# Nanobody variants against 7,8-dihydroneopterin aldolase

The target is 7,8-dihydroneopterin aldolase from Bacteroidota.

Target sequence: MDVIRLRNIRLYAFHGCLPQETAIGTDYRVDLWVWGDLTQSKKSDNLADTVDYVRLHAIVAREMAQPAKLLEHVVERILQAIWTQEPQVLRAKVRVEKLSPPIGGDVAGVSITVDEYKPN

Starting nanobody, numbered sequentially like the target: QVQLAESGGGLVQPGGSLRLSCSASGGIDSLKAMGWYRQAPGKQRELVASIASDIVGATNYADSVKGRFTISRDNVEKRVYLEMNNLKPEDTAVYYCNARGRSSDYWGQGTQVTVSS

In silico complex, binder last:
Amino acid sequence: MDVIRLRNIRLYAFHGCLPQETAIGTDYRVDLWVWGDLTQSKKSDNLADTVDYVRLHAIVAREMAQPAKLLEHVVERILQAIWTQEPQVLRAKVRVEKLSPPIGGDVAGVSITVDEYKPN
Amino acid sequence: QVQLAESGGGLVQPGGSLRLSCSASGGIDSLKAMGWYRQAPGKQRELVASIASDIVGATNYADSVKGRFTISRDNVEKRVYLEMNNLKPEDTAVYYCNARGRSSDYWGQGTQVTVSS
């Protein structure tokens, strides 16, 4: 299987449970890997036959723009959108990192990483 | 020096609508988000809505205003707006514009919104 990677997608968003997280927001970093069969698009050179990384970015941006309490919940929304909207994707890995989390220490970030095969 | 100017407040009947506007003058270093807060008499200032300044433009709303209020922005004019529909007496408050930089926080002087029969 071939892989498409979007590295270091930077966004500002309002995820979390604490009032300062949801009112103030913070910076996030998202990394996305998708695996699929690109055999058709390699032969055809046709955008309709590939997994379009512009659409992948749009999925990440849209789901990150909607506040969630838990980072794993927004990761789940990203994965479900990929399965639905990019049917050629067979496996996806998503890492969402909240930068400078308000947890009382000098911590650069907190992240959730999920690596799943497309469900049946 | 950064200055925030609100406009559009006033007196309106329940069920009515208002549109608040906020303009920023001066340079905001590393602008991250803009938003609206409100403070009713005897209550603490609370978030109404926020919008991120990046290209994605993520938004967040207080539960009490979801579906009734809409925040939007105009990056060219450096303005943020709050469309308030189906106003209720409990929306009565002074509404403050806020701009958040990387380490700085700027506030407007506030505009009064009164919802009364």

All structures here are predictions, and every binding outcome is computed from them rather than measured.

## Ser50Thr + Asp54Thr + Arg100Ile

This variant is expected to be a much weaker binder than the starting nanobody. Originally, Ser50 in CDR2 touches target Phe14 and hydrogen-bonds to the backbone of target Ala23, Asp54 bonds to the backbone of target Tyr12, and Arg100 in CDR3 rests against target Ile24. The variant cannot be placed reliably, so the loss cannot be traced to one mutation. The starting sequence remains the working design.

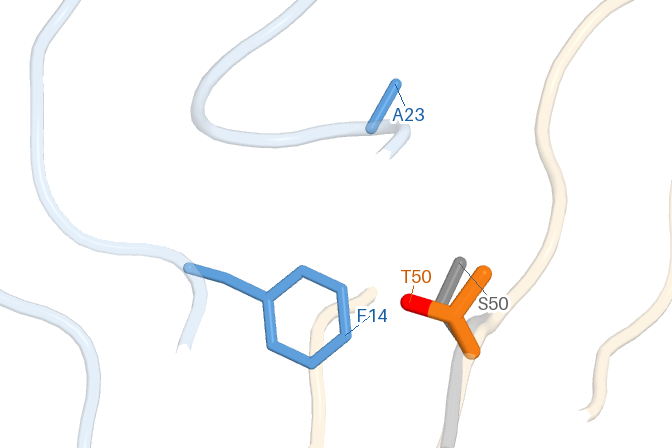
Ser50Thr beside target Phe14 and Ala23, with the old side chain gray, the new one orange and target residues blue. Each close-up shows one of several predicted models, with close polar atoms joined by dashes; some don't hold up in repeat predictions, and the text doesn't count them.

## Ile28Thr + Ile55Tyr + Val56Thr

Predicted affinity is higher with these mutations, and the variant becomes the working design. In CDR2, Ile55 had no consistent contact, whereas Tyr55 lies against target His57 and hydrogen-bonds to both it and the backbone of target Arg10. A ring tipped with a hydroxyl suits this mix of packing and polar partners, and plausibly explains the gain. Thr56 keeps valine's contact with target Leu11 but loses target Ala61, while Asp54 now also packs against target Tyr12. CDR1 position 28 has no lasting contact either way.

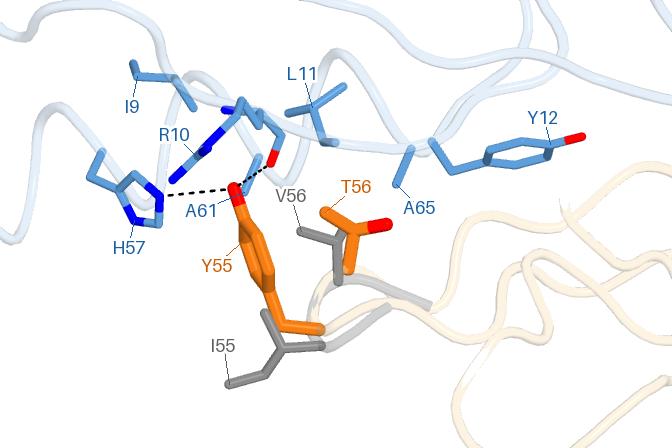
Val56Thr and Ile55Tyr near target Arg10, Leu11, His57 and Ala61.

## Ile51Leu + Ala58Ile + Arg100Met

The combination is predicted to be severely damaging and is dropped. In the working design's CDR2, Ile51 only grazes target Phe14, while Ala58 fits against target Phe14 and Ala65. Isoleucine may be too bulky there, and Met100 removes the charge beside target Ile24, but no dependable model of the complex is available to distinguish these effects.

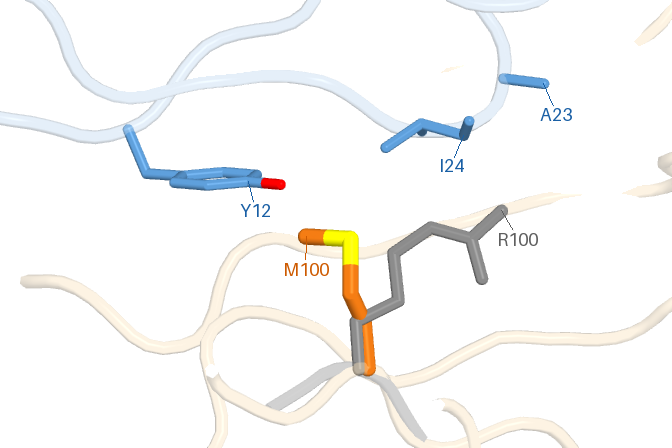
Arg100Met, laid onto the earlier design's pose, with target Tyr12, Ala23 and Ile24.

## Asp54Thr + Thr56Ile + Ala58Gly

Predicted affinity falls far below that of the working design, which is retained. The variant's placement is uncertain. It replaces the aspartate bonded to target Tyr12, enlarges the residue against target Leu11, and removes the methyl group touching target Phe14 and Ala65. Any of these could unsettle CDR2.

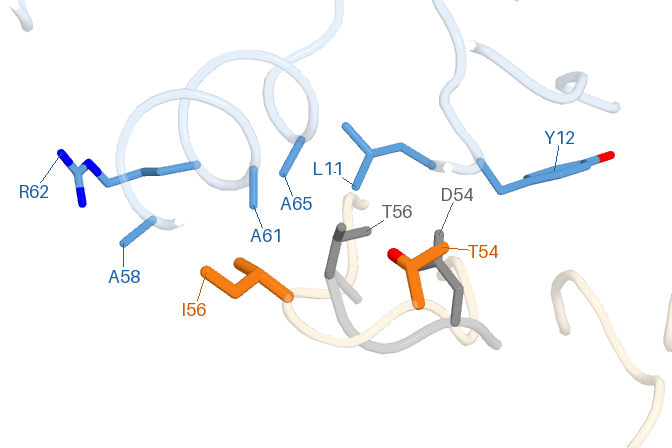
Thr56Ile and Asp54Thr near target Leu11, Tyr12, Ala61 and Ala65.

## Asp54Gly + Thr59Lys

A much weaker binder is expected from this pair, and neither mutation is kept. Gly54 loses both the hydrogen bond and the packing that aspartate made with target Tyr12. Lys59, also in CDR2, merely brushes target Phe14, Ala65 and Pro67, as threonine did. Losing the anchor on the target's strand is therefore the likelier cause.

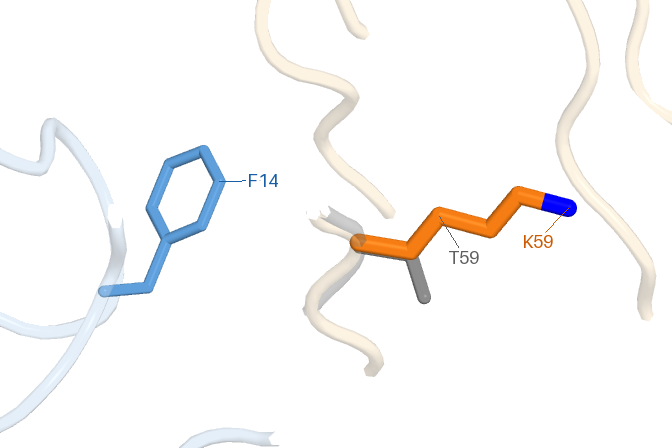
Thr59Lys beside target Phe14.

## Ser50Lys + Ala52Trp + Arg100Ile

These mutations are predicted to be strongly damaging, leaving the working design unchanged. Ser50 and Ala52 are small CDR2 residues lying against target Phe14 and Tyr12, respectively. Lysine and tryptophan probably crowd those rings, and Ile100 alters the contact with target Ile24, although no credible binding arrangement emerges to confirm this.

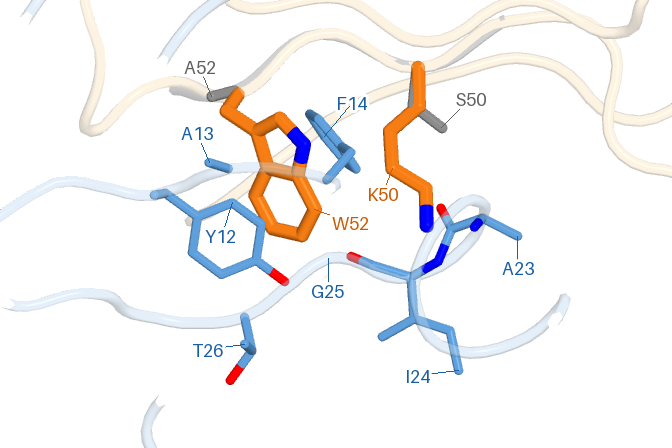
Ala52Trp and Ser50Lys, laid onto the earlier design's pose, with target Tyr12, Phe14, Ala23 and Ile24.

## Ala33Pro + Ser53Met + Ser104Asp

This set is predicted to be advantageous and enters the working design. In CDR1, Ala33 touched only target Tyr12, whereas Pro33 also reaches target Phe14 and Ile24. Its compact, nonpolar ring appears well matched to this hydrophobic patch. Framework Asn60 also gains packing against target Thr22. Positions 53 in CDR2 and 104 in CDR3 make no persistent contact before or after, so proline is the likeliest contributor, though it is not tested alone.

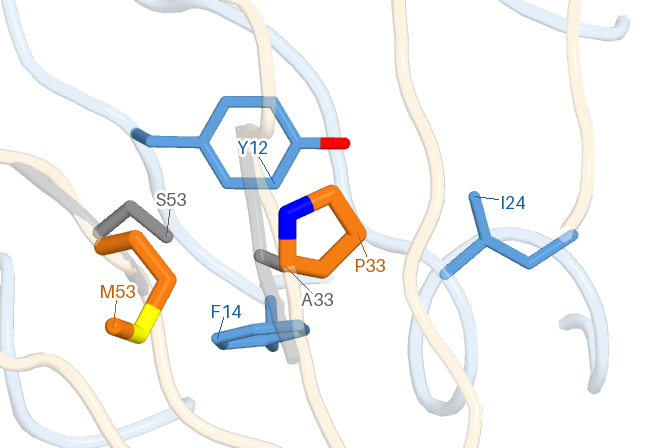
Ala33Pro and Ser53Met, shown with target Tyr12, Phe14 and Ile24.

## Tyr55Glu + Thr59Val

Predicted affinity is much lower, and the variant is set aside. Tyr55 in the working design packs against target Leu11 and His57. Glu55 keeps the Leu11 contact and the hydrogen bond to His57, but loses the packing on His57 and the bond to the backbone of target Arg10. Val59 remains as peripheral as threonine, suggesting that the loss comes from removing tyrosine's ring and reach.

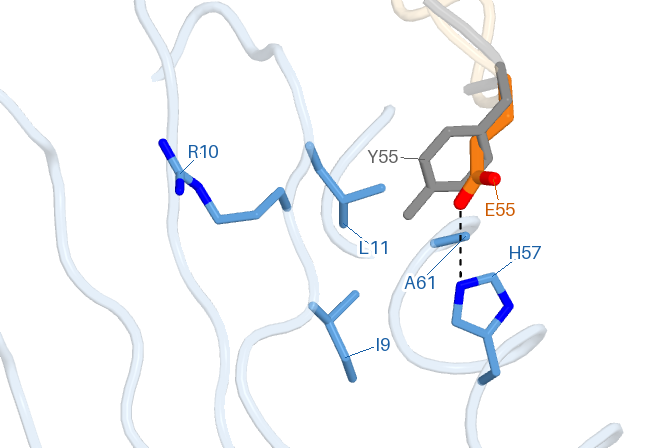
Tyr55Glu among target Arg10, Leu11 and His57.

## Lys32Glu + Ser50Gly + Tyr55His

The variant is expected to bind far more weakly and is not adopted. Lys32 in CDR1 lies along target Tyr12 and forms a salt bridge with target Asp27, which glutamate would be likely to repel. Gly50 lacks serine's hydroxyl, and His55 is shorter than tyrosine. With no reliable pose, their separate effects are unknown.

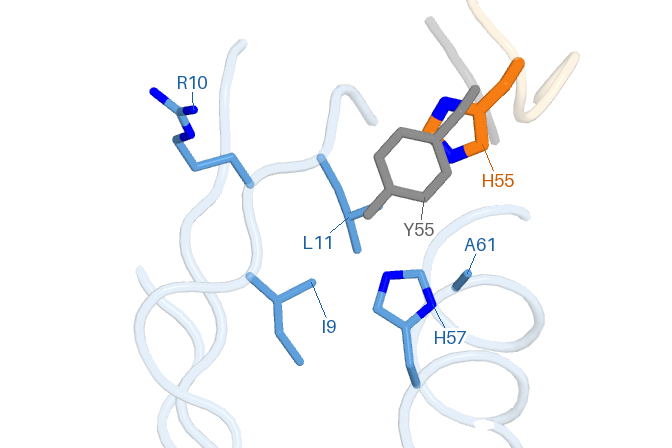
Tyr55His near target Arg10, Leu11 and His57.

## Pro33Tyr + Tyr55Glu

Together these are predicted to be highly damaging, so the working design stands. Tyr33 puts a large ring where proline fits against target Tyr12, Phe14 and Ile24, and Glu55 again removes the ring beside target His57. Unlike the earlier Glu55 variant, this one cannot be positioned with confidence, which may reflect crowding at position 33.

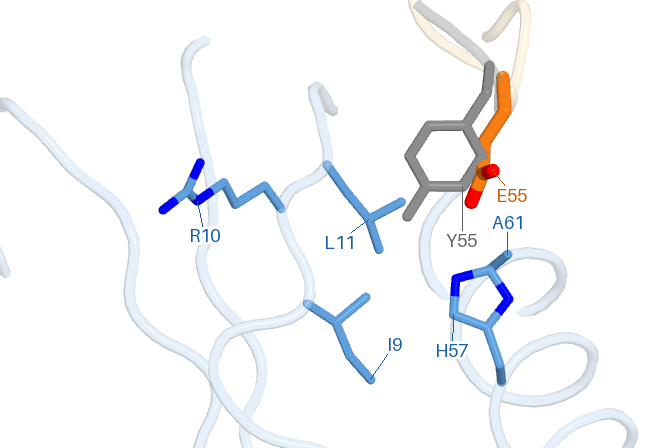
Tyr55Glu with target Arg10, Leu11, His57 and Ala61.

## Thr59Ser + Gly101Thr

A stronger binder is expected, and both mutations are carried into the working design. The contacts do not explain the gain. Ser59 still only skims target Phe14, Ala65 and Pro67, CDR3 position 101 has no regular partner on the target before or after, and Asn60 loses its packing against target Thr22.

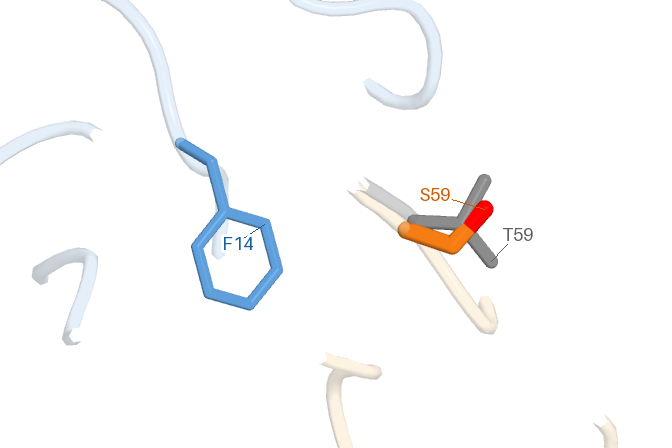
Thr59Ser next to target Phe14.

## Asp54Asn + Tyr55Trp + Thr56Ser

Predicted affinity is lower than for the working design, which is kept. Asn54 still packs against target Tyr12 but loses the backbone hydrogen bond. Trp55 retains the bond to target Arg10 and the packing on target Leu11 and His57, and adds target Ala61, but no longer hydrogen-bonds to His57. Ser56, a methyl group short of threonine, makes only faint contact with target Leu11 and Tyr12. Tryptophan's extra surface apparently does not offset these losses.

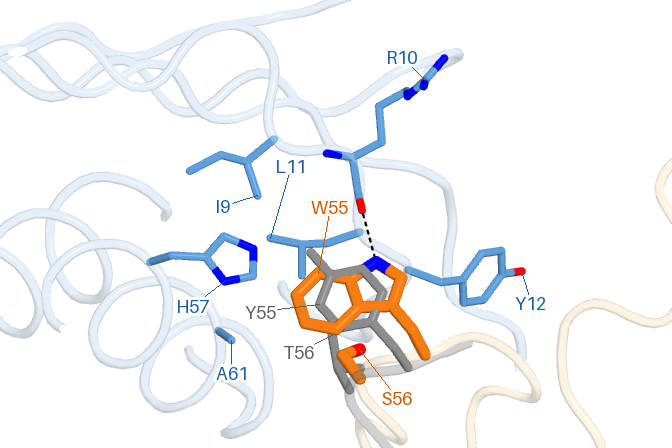
Tyr55Trp and Thr56Ser among target Arg10, Leu11, Tyr12, His57 and Ala61.

## Ser50Gly + Arg100Pro

This pair is predicted to be damaging and is not carried forward. Gly50 loses the hydrogen bond to target Ala23 and scarcely reaches target Phe14, while Asp54 stops packing against target Tyr12. Pro100 preserves arginine's contact with target Ile24. Pro33, whose contact with that residue had lapsed in the working design, regains it. The pattern points toward the missing serine, although proline may also distort CDR3.

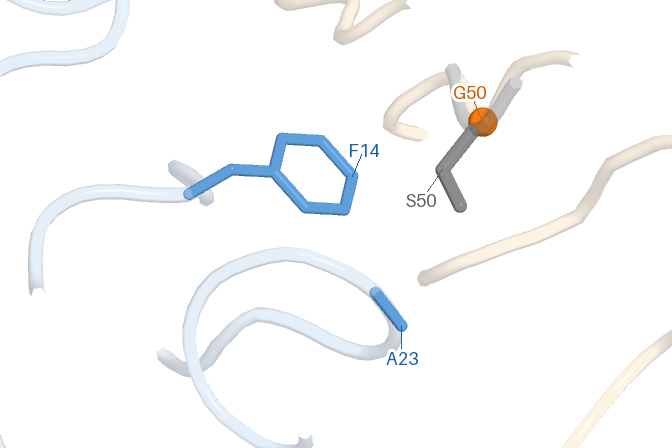
Ser50Gly beside target Phe14 and Ala23.

## Pro33Arg + Ala58Pro

Predicted affinity drops steeply, and the working design is unchanged. Arg33 brings a long, charged side chain to proline's place against target Tyr12 and Phe14. Pro58 could strain the CDR2 backbone where alanine meets target Phe14 and Ala65. Both explanations are tentative because the modelled binding mode is unreliable.

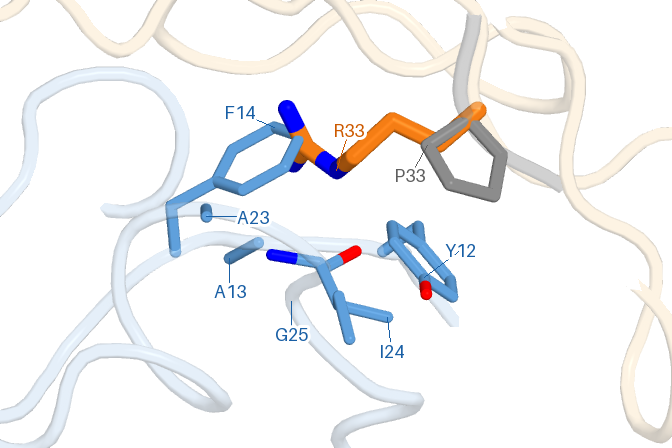
Pro33Arg, laid onto the earlier design's pose, with target Tyr12, Phe14 and Ile24.

## Ala52Val + Asp54Glu + Arg100Lys

These chemically conservative mutations are expected to give a much weaker binder and are discarded. No trustworthy pose is obtained. Ala52 in the working design touches both target Tyr12 and Phe14, perhaps leaving no room for valine. Glu54 may be too long to reproduce the bond to the Tyr12 backbone, and Lys100 may fit target Ile24 differently from arginine.

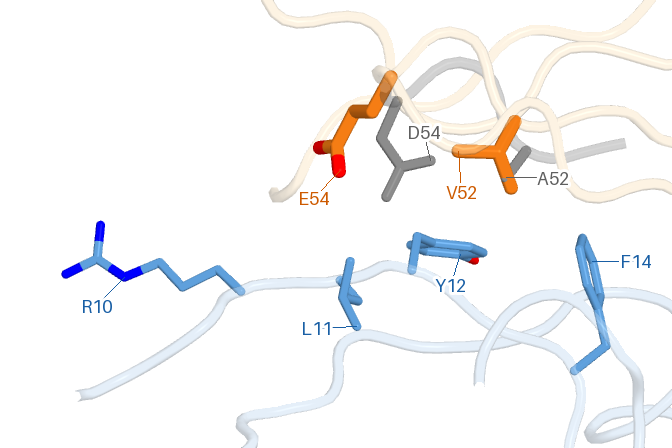
Ala52Val and Asp54Glu near target Leu11, Tyr12 and Phe14.

## Pro33Gln + Thr56Arg + Ser59Ile

This variant is predicted to be very damaging and does not replace the working design. Gln33 introduces a polar group against target Tyr12 and Phe14, Arg56 adds length and charge beside target Leu11, and Ile59 enlarges a marginal residue. The first two seem poorly suited to nonpolar partners, but the complex is too uncertain to assign a cause.

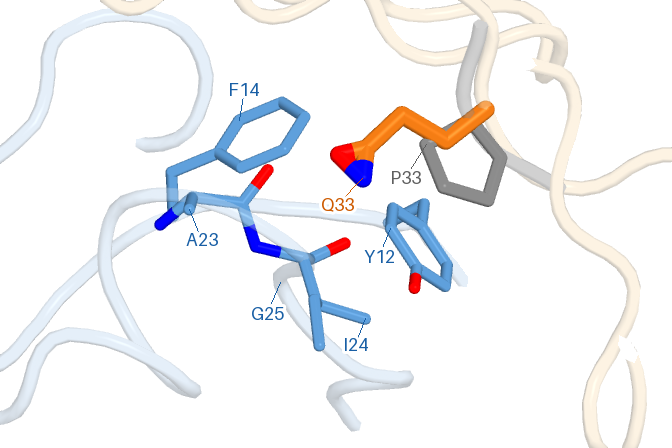
Pro33Gln, laid onto the earlier design's pose, with target Tyr12, Phe14 and Ile24.

## The resulting design and the target's preferences

The best design carries Ile28Thr + Ala33Pro + Ser53Met + Ile55Tyr + Val56Thr + Thr59Ser + Gly101Thr + Ser104Asp. Its interface is modelled with confidence, and its predicted affinity is much higher than that of the starting nanobody.

Final sequence: QVQLAESGGGLVQPGGSLRLSCSASGGTDSLKPMGWYRQAPGKQRELVASIAMDYTGASNYADSVKGRFTISRDNVEKRVYLEMNNLKPEDTAVYYCNARTRSDDYWGQGTQVTVSS

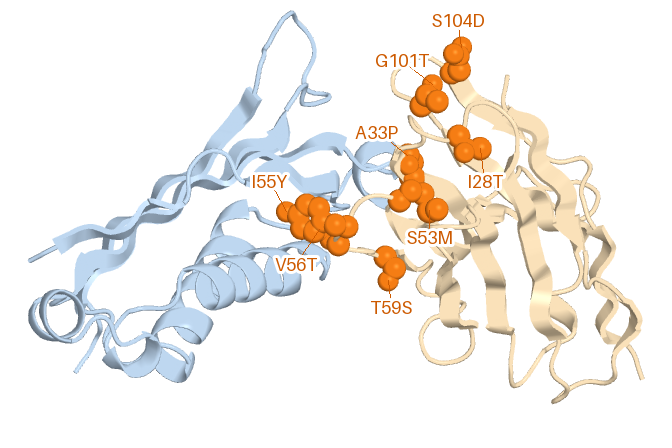
The whole final complex, with the target pale blue, the binder pale orange and side chains that differ from the start as orange spheres.

The predictions favor compact binder residues around target Tyr12 and Phe14: Pro33 and Ala52 against both rings, and Ala58 against Phe14 and Ala65. They also favor well-placed hydrogen-bonding groups, with Ser50 reaching the backbone of target Ala23, Asp54 that of target Tyr12, and Tyr55 linking target Arg10 and His57 while packing on Leu11 and His57.

The binder's Lys32 supplies a positive charge for target Asp27, Thr56 meets target Leu11, and Arg100 covers target Ile24. Two unvaried framework residues complete the interface: Leu47 touches target Ala23, while Asn60 packs on target Phe14 and Pro67 and bonds to the Thr22 backbone.

The predictions disfavor added bulk at binder positions 33, 50, 52 and 58, glycine at 50 or 58, an acid at 32, and every replacement tried for Asp54, Tyr55 or Arg100. Because all mutations are tested in combination, these preferences remain inferences about individual positions.